A phenylalanine just behind the N-terminal methionine marks one end of the site on this target, a co-chaperone DjlA N-terminal domain-containing protein from Hyphomicrobiales.

Target sequence: MFGVLKKALGGASREVSAAYGENKDFLEAACAAVALVAAADGDIEDSERQKATRLLSNHGELSKLYKQTDIEQTLATMFARAKDASGRQQLARELDDIKGRPSGAKMAEDVYLIGLDIAHADGEVEPQEQDVLNRLAARLGVDPARFEF

Starting minibinder, 66 residues: SERRERFIELLAFLIRTFAEGLEASIEEYRRAGGSEEDEREFREALEEGLEIFINALDFLIEQYLN

The two are predicted to dock like this:
């Protein structure tokens, strides 16, 4: 019975998989939040898409694991989903996917902050965007008061 | 790049785990009786471990190239 090597490598394999899986869940949740905020006022503009791509591509943890084209592709998928109620339900599930993760609370705060940054990127936060931010905070389990200055 | 640095960190982790696990596996074999069955079981265990390592490495490389 010589199982020590198999056990050690199985553990390491799971750690590598979890590192990418947890960050993929985070990327998808962040893109979902951005899509919900951007769609709050109606159609999503190319300028909002480009701004979101830059913001996500400059995020420290995501930039370590994902190319800009991966982020763009994920955003495009989520933006397309934001156009109808069924798609928005799928986006809400992306937000839920981070809750069971070891870093889930931290990721939820970061996802909310990314959504907040997008809402402020065009100046004052519109009422429709504020409503979406409030719903994001509730869904993520984040207290918005902790992030006011 | 930050992606390259993270990839190298995870790669080094896999390689270190393999090296340490191999050392421990050799220790297990040295404590065994040295029978033909012990040798067969040891070789099978190494082959299984190598398969897991190669699959983990393939996954890591795939993630880096995407």

All structures and binding effects here are computed predictions, not bench measurements. The binder's two helices surround target F2 and follow the target's first helix to Y20, while the binder's termini reach target S63 to K67. Each round edits the parent, the best design so far.

Round 1 is E28D+E48V+L60Y. Binder E28 lies against target F2 and V4, E48 forms a salt bridge with target K6, and L60 touches target V16 and Y20. Computed against the parent, the set is strongly negative for binding. No reliable complex emerges; the lost charge pair may contribute, but no edit is isolated.

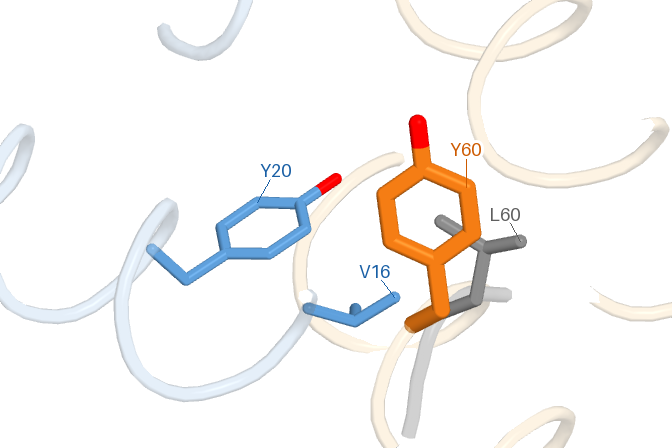
L60Y beside target V16 and Y20, with the old side chain gray, the new one orange and target residues blue. Here and below, any dashes link polar atoms that lie close in one sampled model; the description keeps to bonds found in a majority of the models.

Round 2 is G21W+G49R. Binder G21 grazes target V4 and L5, and G49 grazes target L5 and L9. The variant is predicted to engage the target far less strongly than the parent. Its placement is uncertain, plausibly because large side chains cannot fit where glycines let the helices approach closely.

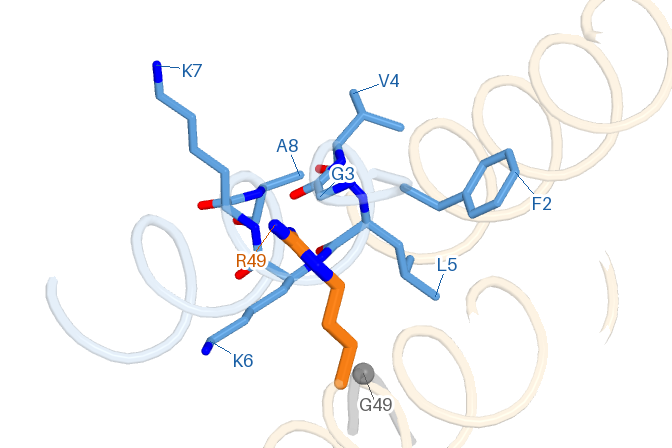
G49R overlaid on the parent's pose, near target F2 through A8.

Round 3 is N66Q, at the binder's last residue, which brushes target K67 and D70. The edit leaves predicted affinity about unchanged and is not kept. Q66 still brushes target K67, and binder L65 loses its backbone hydrogen bond to that lysine, suggesting this tip contributes little.

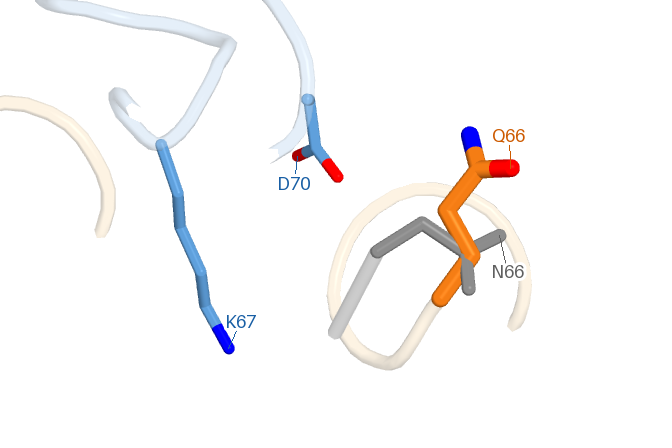
N66Q beside target K67 and D70.

Round 4 is R6F+E41W. Binder R6 rests against target K64 and L65, while E41 touches target F2 and hydrogen-bonds to the target M1 backbone. The computed outcome is positive for binding, and this becomes the parent. F6 keeps the same neighbours, and W41 stays on target F2 without the hydrogen bond. Aromatic rings probably suit these nonpolar partners better than charges do, though either edit could carry the gain.

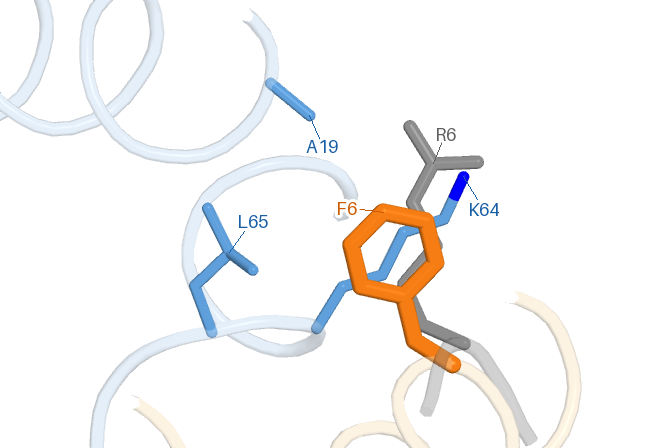
R6F beside target A19, K64 and L65.

Round 5 is F13I+F42M. Binder F13 covers target A12, E15 and V16, and F42 meets target F2. Modelled engagement is much weaker than the parent's, with no dependable binding arrangement. Either ring may supply a fit that its replacement cannot.

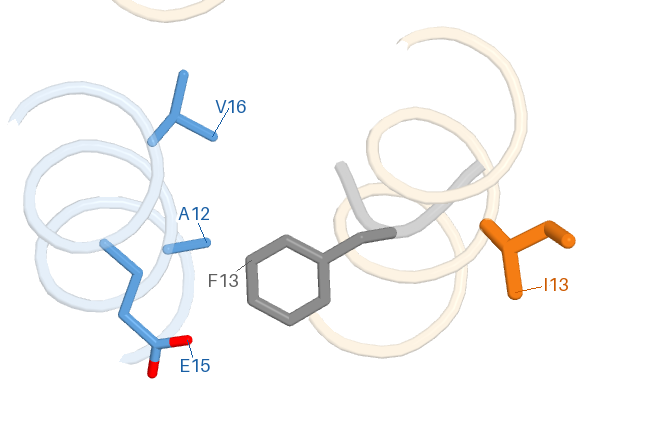
F13I overlaid on the parent's pose, near target A12, E15 and V16.

Round 6 is E2D+E48P+L65K. Binder E2 hydrogen-bonds to target S63 and touches target K64, E48 pairs with target K6, and binder L65 skims target K67. Together the edits sharply lower predicted affinity, and the complex is unresolved. Proline removes the salt bridge and may distort the second helix, although the other edits could also matter.

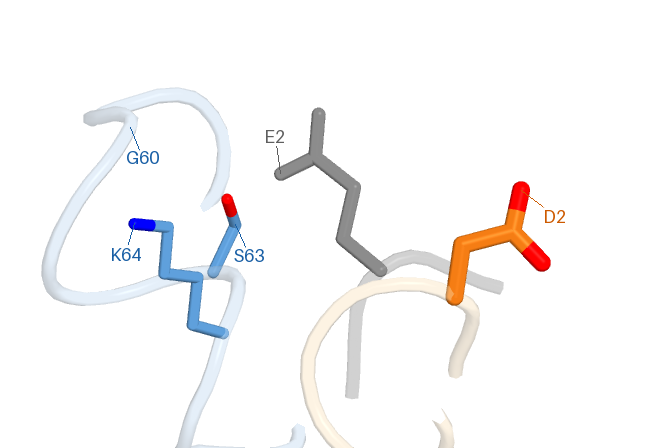
E2D overlaid on the parent's pose, near target G60, S63 and K64.

Round 7 is Y29F+Q63R. Binder Y29 contacts target F2, and Q63 contacts target Y20. Against the parent, the pair computes as heavily negative for binding. Without a trustworthy structure, contacts cannot say whether the missing hydroxyl or the added charge is responsible.

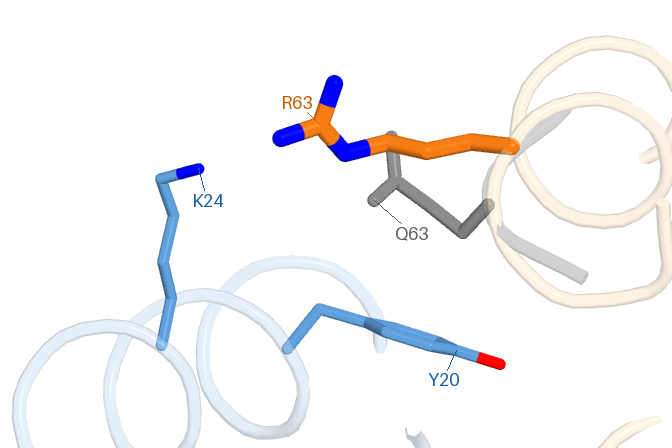
Q63R overlaid on the parent's pose, near target Y20 and K24.

Round 8 is F6D+L14M+L60F. Binder F6 touches target K64 and L65, L14 touches target A12 and V16, and L60 touches target V16 and Y20. This variant is expected to engage far more weakly than the parent and finds no clear placement. A carboxylate beside target L65 is one plausible cost, and reshaped packing around target V16 another.

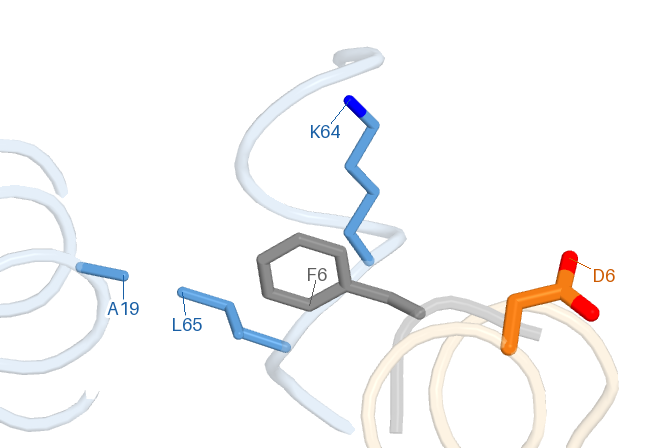
F6D overlaid on the parent's pose, near target A19, K64 and L65.

Round 9 is E2Q+R3T. Binder E2 sits at target S63 and K64, while R3 stretches along target K64 to K67 and hydrogen-bonds to the target L65 backbone. The pair greatly lowers modelled affinity. No credible complex results, suggesting that this parent depends on its N-terminal contacts.

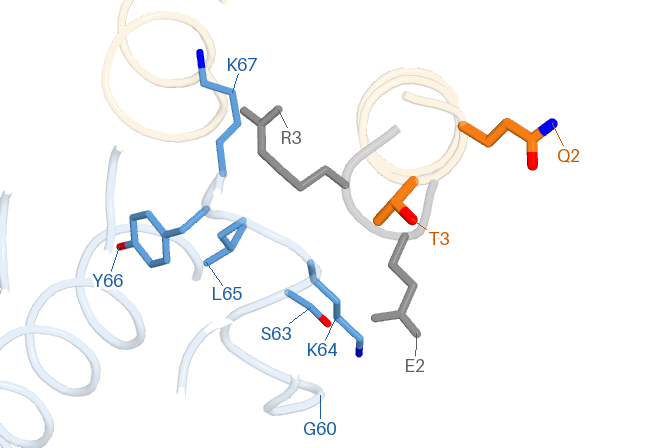
E2Q+R3T overlaid on the parent's pose, near target S63 through K67.

Round 10 is R3T alone, replacing the arginine that spans target K64 to K67. The computed effect is strongly negative for binding, and the binder's position is again uncertain. This edit is enough for the loss, perhaps because threonine lacks the reach needed in this parent.

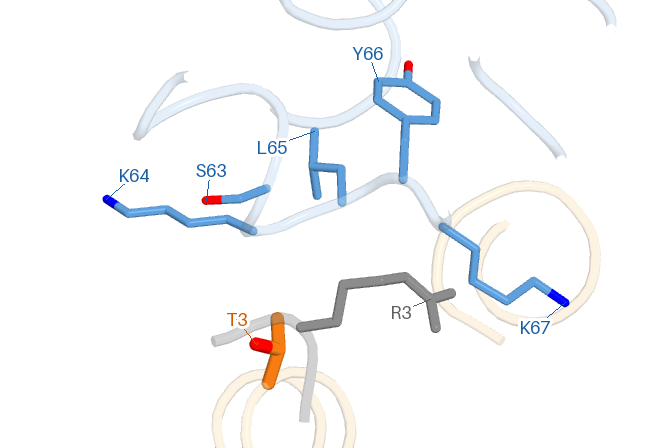
R3T overlaid on the parent's pose, near target S63 through K67.

Round 11 is E2Q+R3T+L10Q. Binder E2 and R3 lie along target S63 to K67, and L10 leans on target Y20. The variant is predicted to engage more strongly than the parent and replaces it. Q2 now touches target Y20 and hydrogen-bonds to target N23 and Y66. T3 hydrogen-bonds to the backbone of target K64 and, through its own backbone, to that of target L65. Binder S1 gains a hydrogen bond to target D70, F6 trades target K64 for N23, and binder A56 leaves target S13.

Only L10Q separates this from round 9, so it makes the difference in this background. It may let the N-terminus settle where small or neutral polar side chains find partners, but Q10 still touches target Y20, and its contacts do not explain the reversal.

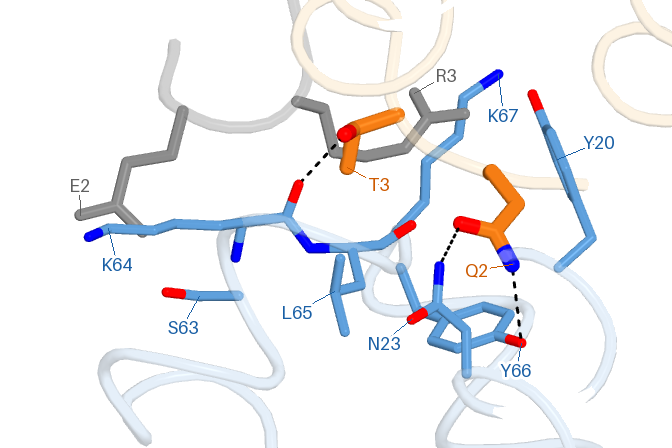
E2Q+R3T beside target Y20, N23 and S63 through K67.

Round 12 is Q2F+F6W+F13W. Binder Q2 hydrogen-bonds to target N23 and Y66, F6 meets target Y20, N23 and L65, and F13 covers target A12, E15 and V16. Predicted affinity drops steeply, leaving no reliable structure. Phenylalanine cannot make glutamine's side-chain hydrogen bonds, and the tryptophans may crowd the interface.

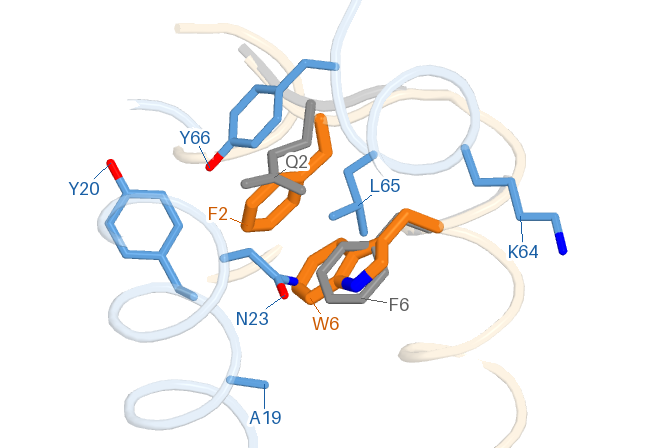
Q2F+F6W beside target Y20, N23, L65 and Y66.

Round 13 is F13Y+Y29S+A45T. Binder F13 lies over target A12, E15 and V16, while Y29 and A45 flank target F2. The calculation is sharply negative for binding, with no settled placement. The pocket for target F2 may be disrupted, or the added hydroxyl at binder position 13 may fit poorly.

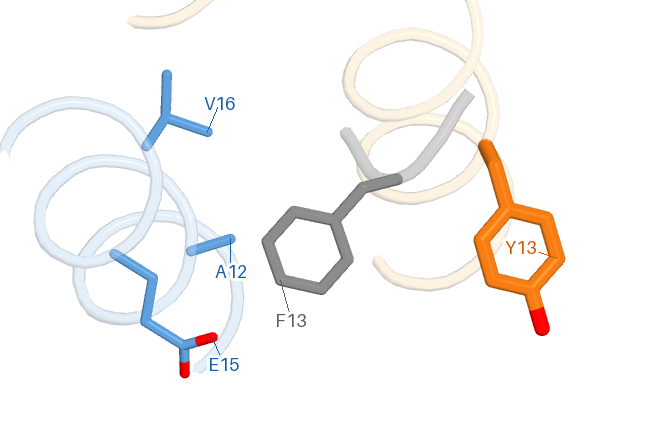
F13Y overlaid on the parent's pose, near target A12, E15 and V16.

Round 14 is F6M+S25P. Binder F6 contacts target Y20, N23 and L65, and S25 grazes target F2, V4 and L5. In the model, the variant engages less strongly than the parent. M6 retains only target Y20, and P25 brushes target L5. Binder Q10 gains target V16, while F53 loses target L9. Reduced coverage at position 6 or proline strain in the first helix could explain the decline.

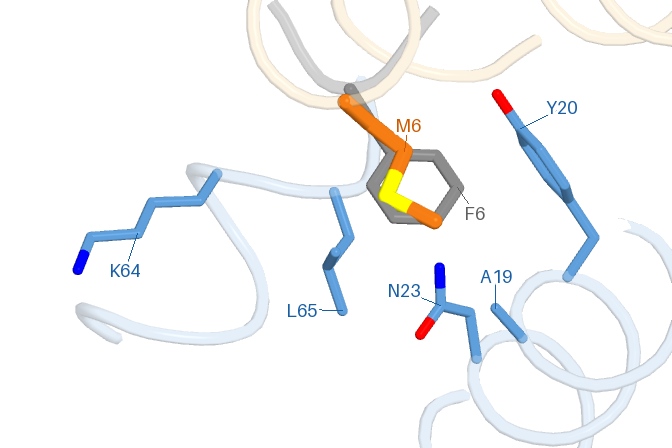
F6M beside target Y20, N23 and L65.

Round 15 is F18Q, at a binder ring nestled against target L5 and L9. The edit severely lowers expected affinity, and no convincing complex remains. These leucines probably need a hydrophobic partner, which an amide cannot provide.

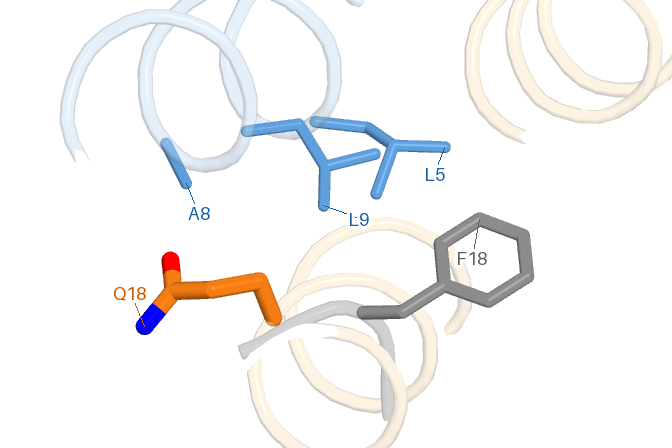
F18Q overlaid on the parent's pose, near target L5, A8 and L9.

Round 16 is F59S, at a binder ring touching target V16, S17 and Y20. Computed against the parent, the edit is positive for binding and is kept. S59 only skims target S17. Binder Q2 gains a hydrogen bond to the target Y20 backbone, F6 reaches target A19, Q10 shifts from target Y20 to V16, and binder L60 leaves target V16. Removing bulk may let the first helix seat better.

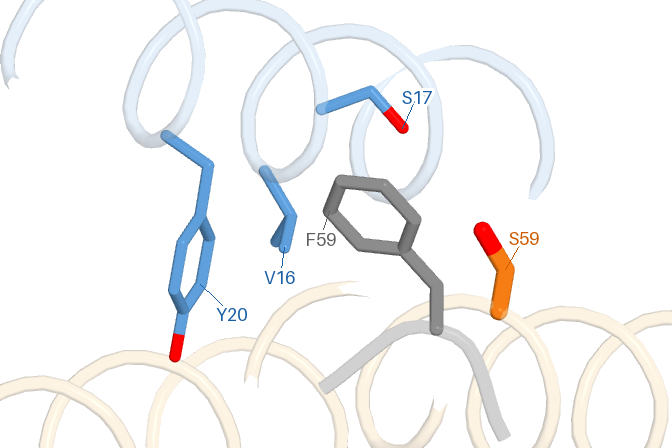
F59S beside target V16, S17 and Y20.

The best design carries E2Q+R3T+R6F+L10Q+E41W+F59S. It is predicted to bind far better than the start, with a confidently modelled interface.

Final sequence: SQTREFFIEQLAFLIRTFAEGLEASIEEYRRAGGSEEDERWFREALEEGLEIFINALDSLIEQYLN

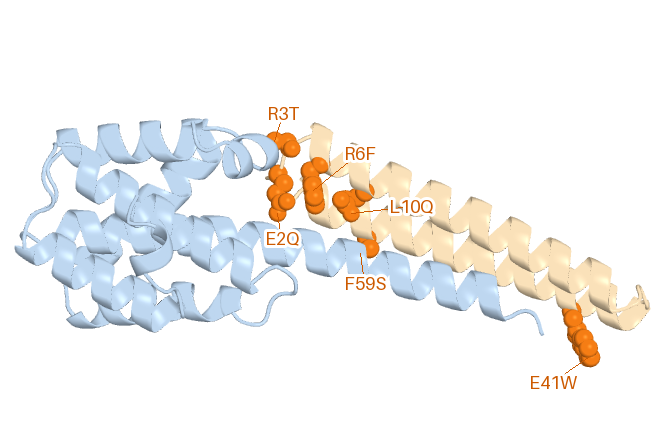
The whole final complex, with the target pale blue, the binder pale orange and side chains that differ from the start as orange spheres.

The predictions favor an aromatic pocket for target F2, built from binder Y29, W41 and F42 beside a small A45. Along the target helix they favor hydrophobic cover: binder F18 on target L5 and L9, I52 and F53 on target L9, and F13 and L14 on target A12 and V16, with acidic E48 facing target K6. Of these, only F18 is tested alone. Around target Y20, N23 and K64 to Y66, they favor binder F6 with polar Q2, T3 and Q10 taken as a set, and a small side chain at binder position 59.

The predictions argue against a polar replacement for binder F18 and against R3T without its companions. Less certainly, since the evidence comes from combined edits, they disfavor bulk at binder G21 and G49, prolines within the helices, and replacing binder F13, Y29 or E48.